Mutational analysis of a nanobody designed against a Burkholderiaceae phage tail tube protein

Target, the phage tail tube protein: MAALNGRVILTVGGRRIATKESSARINIGGVEREPEVADDGSVHHRAKGIPGQIDVEILVPRGLKVKDIQDIEDTTIVAQADNGNTYVYRNAFTGKASEISEGRVQATFYGYCEEL

Starting binder, a nanobody (VHH): QVQLVESGGGSVQAGGSLRLSCVASGDTLSIFALGWFRQAPGKEREGVAALLKKGGMTYYADSVKGRFTVSLDNAKNTVYLQMNSLKPEDTALYYCAATLDKISNPLRPSEFDYWGQGTQVTVSA

Structure prediction before any mutation:
């Protein structure tokens, strides 16, 4: 699991969500590229999503409730680190999400992670 | 209420394989995660492998990655742990565990509420 220093730009279901600086921890589970042999014998490599998670403190925007975060069951989450890496979590859902203080939530998201 | 019964433990020489089974009964439709944990004498219980029922996502301790595989047969309510390339360090009492709650770490024992009685795995040099 990698902790990200600095700011992470988090997009959940297409909505940008503010995060606390240096709060994100990303587990991409190790990216594995598997060769795929086509019918003509050529070898192709494709990235596949592997199970991962992201732990992060988010600032729930006004107009959303903590329950809206807790109830996510199938979405796409994009995490853009300030070091230039971008991680996409497909078929993502919320694990534990606990309000720390008003509008601040420690959240775990699970999903199939791919580094872009 | 969930009940868990493990089986498949035994003795094997290093390099060997075993498959553990855990049959779940009771409120199995509400299970969020199933996991395998182990405890060697004098050590704390540690996470080995876990599966989230939603999405079928699997998670492994670094010490077992590439050697162990967790899987679920929903029709039989049975979770399996296939253990290959066993080492003496894998010797432990292995527990099946389940939780109905959404969790933040599938390998953390404190996040699991229901436990089996364990099955012994012994790996000799």
């Amino acid at each position: 699991m990698a902790a990200l220093n600095g700011r992470v730009i988090l997009t959940v279901g297409g909505r940008r969500i503010a995060t606390k600086e240096s709060s994100a921890r990303i587990n991409i589970g190790g990216v594995e590229r598997e060769p795929e042999v086509a019918d003509d014998g050529s070898v192709h490599h494709r990235a596949k999503g592997i199970p991962g998670q992201i732990d992060v403190e988010i600032l729930v925007p006004r107009g959303l409730k903590v329950k809206d975060i807790q109830d996510i069951e199938d979405t796409t989450i994009v995490a853009q680190a300030d070091n230039g890496n971008t991680y996409v979590y497909r078929n993502a859902f919320t694990g534990k999400a606990s309000e720390i203080s008003e509008g601040r939530v420690q959240a775990t998201f699970y999903g199939y992670c791919e580094e872009l | 209420q969930v009940q868990l019964v493990e089986s498949g433990g035994g003795s094997v020489q290093a390099g060997g394989s075993l498959r553990l089974s855990c049959v779940a009964s009771g409120d199995t439709l509400s299970i969020f995660a199933l996991g395998w944990f182990r405890q060697a004498p004098g050590k704390e219980r540690e996470g080995v492998a876990a599966l989230l029922k939603k999405g079928g996502m699997t998670y492994y301790a670094d010490s077992v990655k590439g050697r162990f595989t967790v899987s679920l047969d929903n029709a039989k309510n049975t979770v399996y742990l296939q253990m290959n390339s066993l080492k003496p360090e894998d010797t432990a009492l292995y527990y099946c565990a389940a939780t109905l709650d959404k969790i933040s770490n599938p390998l953390r024992p404190s996040e699991f509420d229901y436990w089996g009685q364990g099955t012994q795995v012994t790996v000799s040099a």

In the starting model, target Phe93 and Tyr110 formed an aromatic patch on β-strands, covered by binder Phe32 (CDR1), Leu52 and Met57 (CDR2). Binder Tyr59 and Pro106 also met target Tyr110, binder Lys54 formed a salt bridge with target Glu73, and CDR3 made hydrogen bonds to target Gln53, Gln70, Lys96 and Tyr110.

Binding was never measured; all structures and outcomes below were computed. Numbering runs sequentially along each chain, and residues belong to the binder unless assigned to the target. Each mutant was made from, and compared with, the best design so far.

1. The p.Leu52Pro mutant was predicted to be far less able to bind the target. Leu52 in CDR2 had rested against target Phe93 and Tyr110, and the mutant could not be placed reliably. Proline probably covered these rings poorly, and its constrained backbone may have distorted the loop.

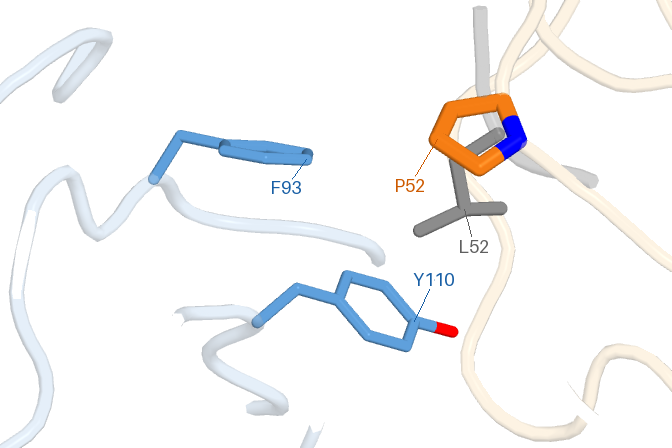
The p.Leu52Pro mutant overlaid on the earlier pose, with the old side chain gray, the new one orange, and target Phe93 and Tyr110 blue. Each close-up shows one of several predicted models, with close polar atoms joined by dashes; the discussion ignores those that don't recur across predictions.

2. With p.Gly55Asp + p.Ser104His, the binder was expected to bind much less tightly. The backbones of Gly55 (CDR2) and Ser104 (CDR3) had hydrogen-bonded to target Tyr112 and Gln53, respectively. No dependable complex emerged. Larger side chains may not have fitted where the main chain approached so closely, but either mutation could have been responsible.

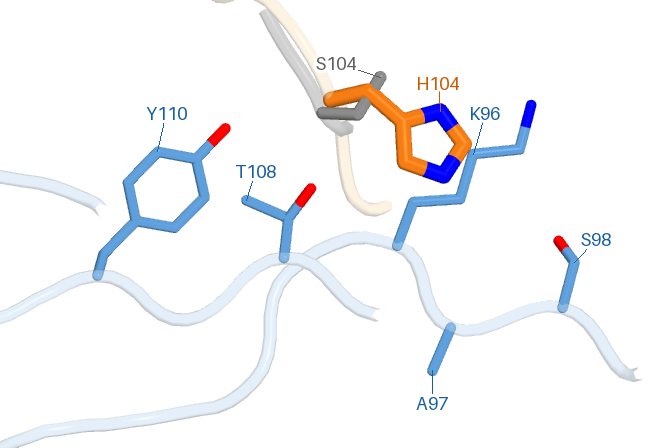
The p.Ser104His mutation overlaid on the earlier pose, near target Lys96, Thr108 and Tyr110.

3. When p.Tyr59Phe was made, predicted binding went up. Tyr59 in CDR2 had lain against target Pro51, Gly52 and Tyr110 and hydrogen-bonded to the target Gly52 backbone. Phenylalanine lost that bond, kept the packing and also reached target Gly29, while Tyr60 gained contact with target Gly30. Burying the hydroxyl may have cost more than its hydrogen bond repaid. The mutation was carried forward.

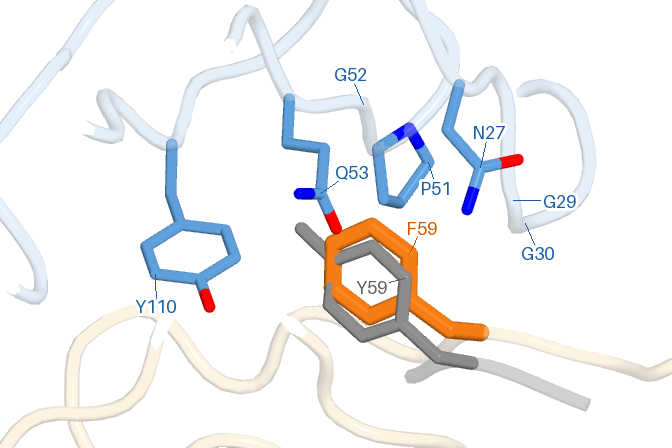
The p.Tyr59Phe mutation with target Gly29, Gly30, Pro51, Gly52 and Tyr110.

4. The pair p.Phe59His + p.Ile103Gln left the binder's modelled hold on the target much looser. Phe59 had sat against target Gly29, Pro51, Gly52 and Tyr110, and the backbone of Ile103 (CDR3) had bonded to target Lys96 and Tyr110. The mutant had no convincing placement. Both mutations put polar groups in place of hydrophobic ones, a plausible cost that could not be divided between them.

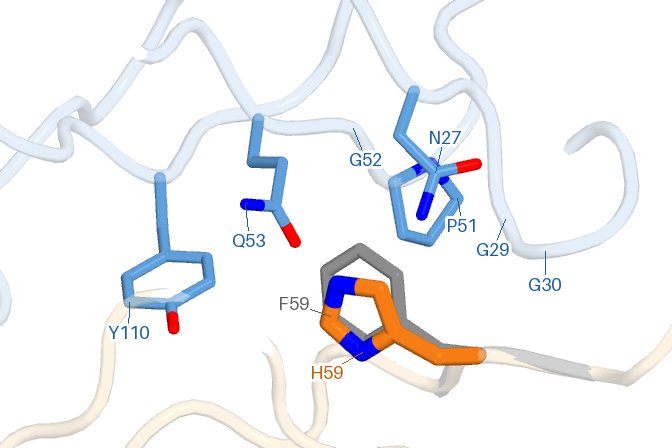
The p.Phe59His mutation overlaid on the earlier pose, near target Pro51, Gly52 and Tyr110.

5. The p.Thr58Ala + p.Asn105Gly mutant was predicted to be better able to bind. Thr58 (CDR2) had shared a backbone hydrogen bond with target Gly30, whereas alanine only grazed target Gly30, Val31 and Pro51. Residue 105 (CDR3) brushed target Tyr110 before and after. Ser104 gained packing against target Thr108, and Tyr60 lost its packing against target Gly30. Glycine may have let CDR3 settle closer, although neither mutation was tested alone. Both were kept.

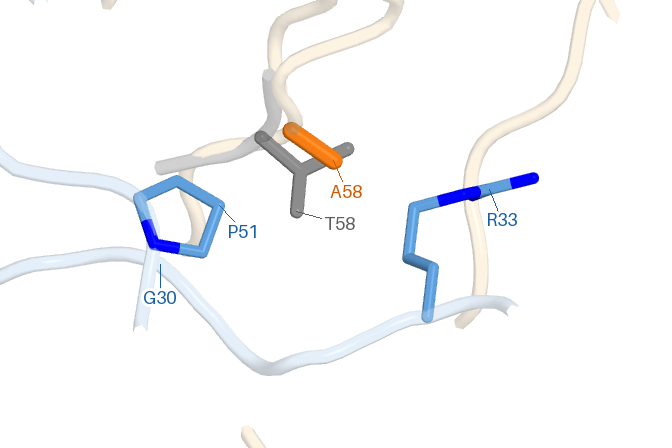
The p.Thr58Ala mutation with target Gly30, Arg33 and Pro51.

6. With p.Ile103Val, the binder was expected to bind less tightly. Valine preserved the backbone hydrogen bonds to target Lys96 and Tyr110, but neighbouring Ser104 no longer rested on target Thr108. The extra carbon of isoleucine may therefore have helped to position this stretch of CDR3.

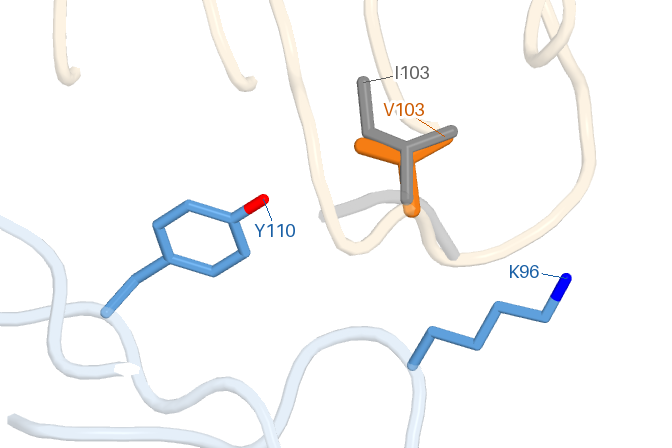
The p.Ile103Val mutation with target Lys96 and Tyr110.

7. When p.Lys102Arg was made, predicted binding stayed about the same. Lys102 in CDR3 had hydrogen-bonded to the target Gln70 backbone. Arginine instead bonded to the target Thr94 backbone and formed a salt bridge with target Glu73, retaining contact with target Gly95. The two cations apparently offered comparable interactions, and lysine was retained.

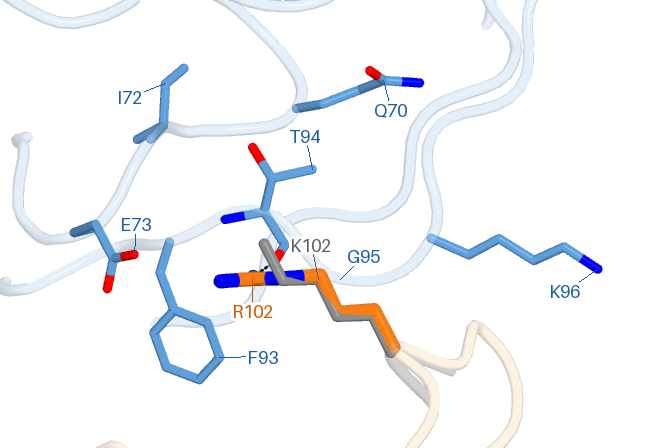
The p.Lys102Arg mutation with target Gln70, Glu73, Thr94 and Gly95.

8. The CDR2 pair p.Leu51Ile + p.Met57Leu left the modelled hold essentially as it was. Residue 51 made no persistent target contact in either form. Leu57 covered the same surface as methionine, namely target Pro51, Phe93, Tyr110, Gly111 and Tyr112, suggesting that either aliphatic side chain suited it. The pair was not adopted.

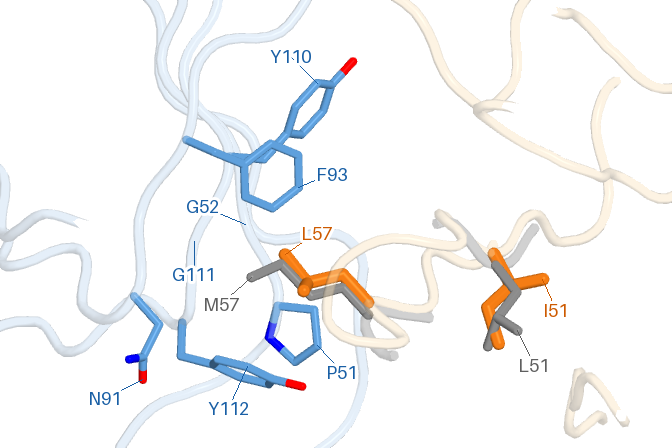
The p.Leu51Ile + p.Met57Leu mutations with target Pro51, Phe93, Tyr110 and Tyr112.

9. The p.Phe32Trp mutant was predicted to be about as able to bind as before. The larger CDR1 ring remained on target Phe93 and Tyr110 and extended to target Gly95, while Glu111 gained a salt bridge with target Lys96. There seemed to be room for tryptophan, but the added contacts brought no clear benefit, and phenylalanine stayed.

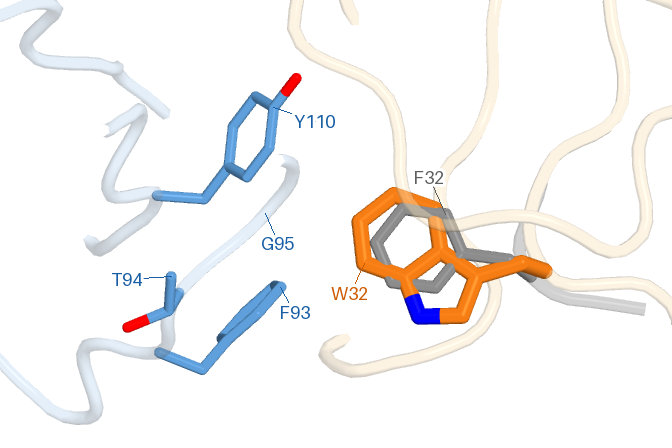
The p.Phe32Trp mutation with target Phe93, Gly95 and Tyr110.

10. With p.Phe32Met + p.Leu52Ile, the binder was expected to bind far less tightly. Both original residues had pressed on target Phe93 and Tyr110, and the mutant's position was uncertain. Because both replacements were hydrophobic, shape probably mattered, through the lost ring at 32, the β-branch at 52, or both.

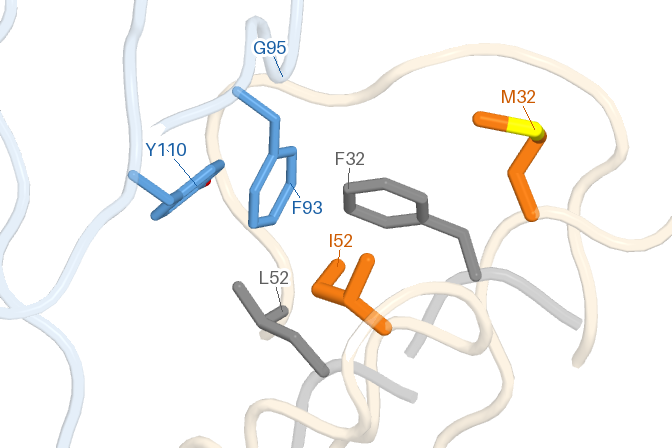
The p.Phe32Met + p.Leu52Ile mutations with target Phe93, Gly95 and Tyr110.

11. When p.Gly56Arg + p.Phe59Tyr were introduced into CDR2, predicted binding went down. Gly56 had skimmed target Arg33 and Tyr112; Arg56 made a backbone hydrogen bond to the latter, while Gly55 lost its own. Tyr59 regained its bond to target Gly52, but its packing and the Tyr60 backbone bond with target Gly29 both disappeared. This agreed with the preference for phenylalanine in mutant 3, although arginine may have contributed.

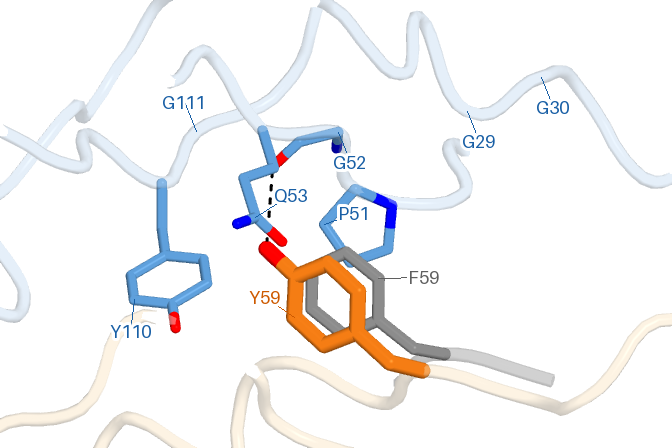
The p.Phe59Tyr mutation with target Gly29, Pro51, Gly52 and Tyr110.

12. The pair p.Met57Leu + p.Arg108Ser left the modelled hold tighter. Leucine again reproduced methionine's contacts, including target Phe93 and Tyr110, and residue 108 (CDR3) had no lasting target contact before or after. The contacts thus did not explain the gain. Comparison with mutant 8 hinted at a role for Ser108, unless Ile51 had masked a benefit of Leu57 there. Both mutations were carried forward.

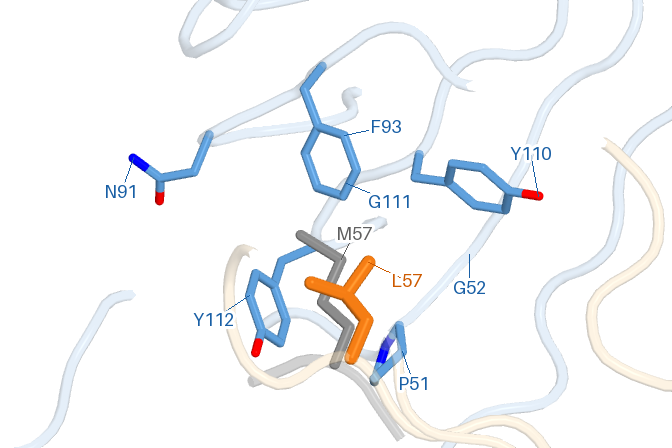
The p.Met57Leu mutation with target Pro51, Phe93, Tyr110 and Tyr112.

13. The p.Leu100Lys + p.Asp101Ser mutant was predicted to be far less able to bind. Neither original CDR3 residue had consistently touched the target, yet no reliable complex was obtained. The effect may have been indirect, with altered charge or internal packing disturbing the adjacent residues 102–104.

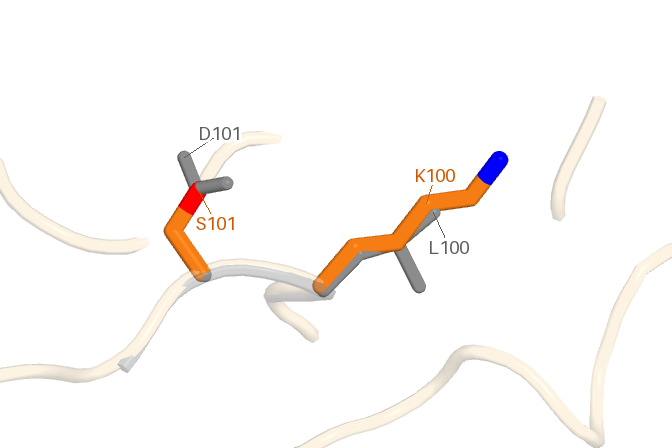
The p.Leu100Lys + p.Asp101Ser mutations overlaid on the earlier pose, with no target residue close enough to draw.

14. With p.Ser104Gly, the binder was expected to bind much less tightly. Serine had leaned on target Thr108 and bonded through its backbone to target Gln53; the mutant could not be positioned with confidence. Removing the side chain probably sacrificed packing and, next to Gly105, made CDR3 too flexible.

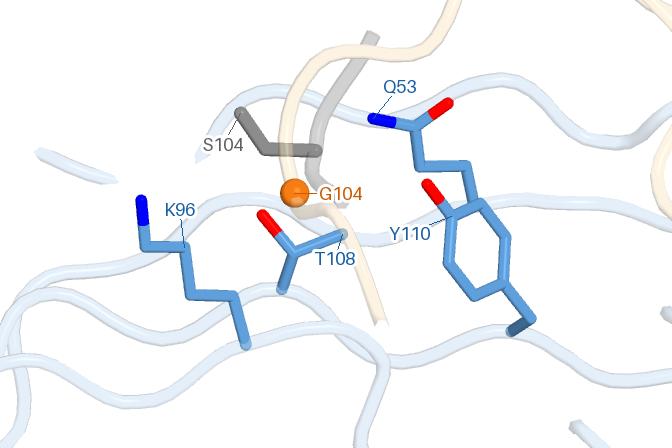
The p.Ser104Gly mutation with target Gln53, Thr108 and Tyr110.

15. When p.Ser110Asp was made, predicted binding stayed roughly level. Neither residue at this CDR3 position engaged the target steadily, which may explain why the charge was tolerated. Phe32 lost contact with target Tyr110 without evident cost. The mutation was not kept.

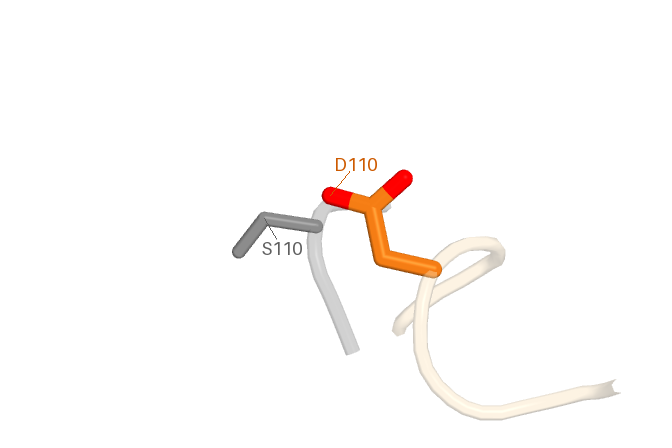
The p.Ser110Asp mutation, with no target residue close enough to draw.

16. The CDR3 pair p.Pro106Gly + p.Glu111Arg left the modelled hold far looser. Pro106 had lain against target Tyr110, and Glu111 had lightly touched target Lys96. No credible binding geometry remained. Loss of the rigid proline ring, repulsion between arginine and the target lysine, or both could have accounted for this.

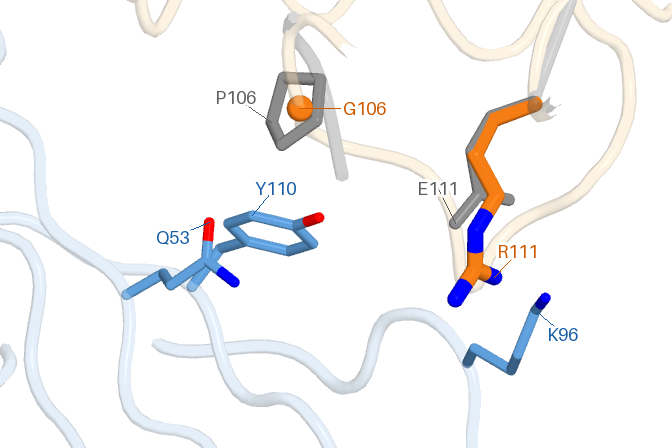
The p.Pro106Gly + p.Glu111Arg mutations overlaid on the earlier pose, near target Gln53, Lys96 and Tyr110.

17. The p.Leu52Asp mutant was predicted to be much less able to bind. Leucine's packing against target Phe93 and Tyr110 gave way to an ill-defined complex. A carboxylate is costly to bury against aromatic rings. Together with mutants 1 and 10, this suggested that the position needed both leucine's hydrophobicity and its shape.

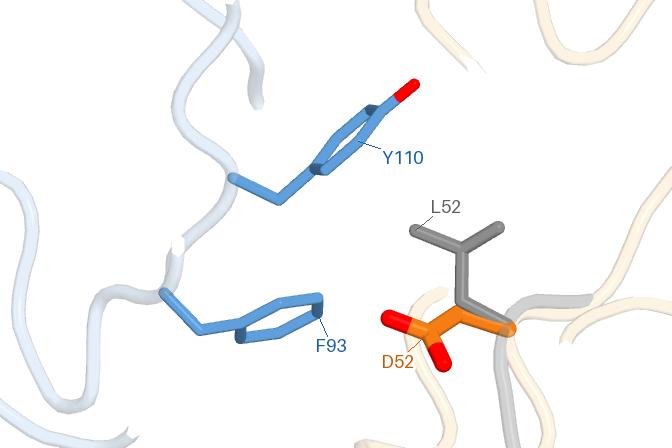
The p.Leu52Asp mutation overlaid on the earlier pose, near target Phe93 and Tyr110.

18. With p.Lys102Gln, the binder was expected to bind far less tightly. Glutamine kept lysine's contacts with target Gln70 and Gly95, hydrogen-bonded to the target Thr94 backbone, and touched target Thr94 and Lys96. However, a backbone bond of Ile103 shifted from target Lys96 to Gly95, and Phe32 left target Tyr110. Since arginine had been tolerated, positive charge near target Glu73 probably mattered more than added contacts.

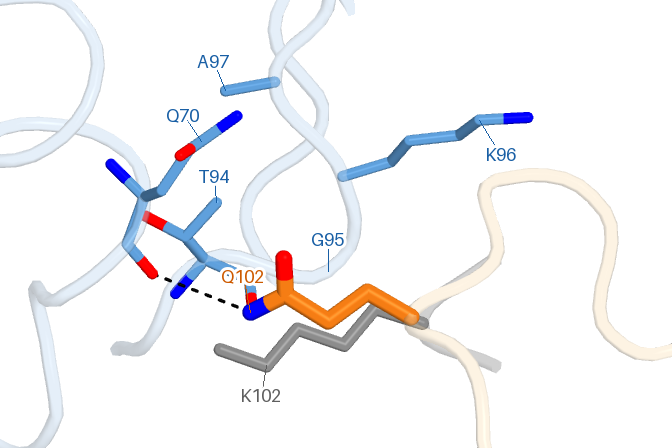
The p.Lys102Gln mutation with target Gln70, Thr94, Gly95 and Lys96.

The best design overall was mutant 12, carrying p.Met57Leu + p.Thr58Ala + p.Tyr59Phe + p.Asn105Gly + p.Arg108Ser. It was predicted to bind far better than the starting nanobody, and its interface was modelled with moderate confidence.

Final binder: QVQLVESGGGSVQAGGSLRLSCVASGDTLSIFALGWFRQAPGKEREGVAALLKKGGLAFYADSVKGRFTVSLDNAKNTVYLQMNSLKPEDTALYYCAATLDKISGPLSPSEFDYWGQGTQVTVSA

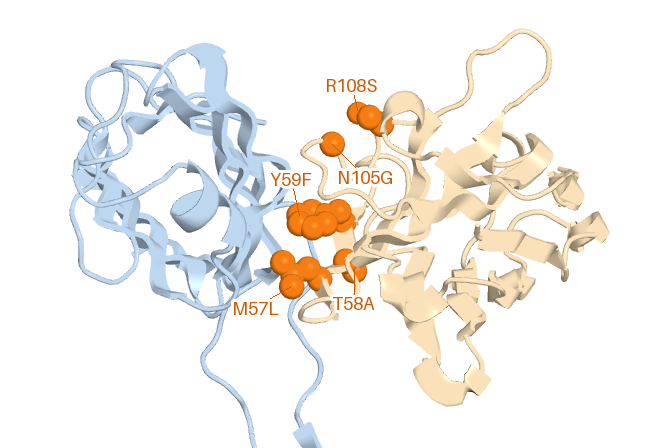
The final complex, with the target pale blue, the binder pale orange, and side chains that differ from the start as orange spheres.

The predictions favored a well-fitted hydrophobic cover over target Phe93, Tyr110 and Pro51: an aromatic ring at binder position 32, leucine at 52, leucine or methionine at 57, and phenylalanine rather than tyrosine at 59. In CDR3 they favored a cation at 102, isoleucine at 103 with its backbone paired to target Lys96, and serine at 104. Ala58, Gly105 and Ser108 accompanied gains, and replacing Pro106 accompanied a loss, but each was changed only as part of a pair. The final interface also included Lys54 against target Glu73, and framework Tyr60 and Lys65 against target Val31 and Gly29, respectively; these positions were never varied.

The predictions argued against proline or an acid at 52, a neutral amide at 102, and shorter side chains at 103 or 104. They also called for caution at 100 and 101, where residues without steady target contacts may have supported the binding loop.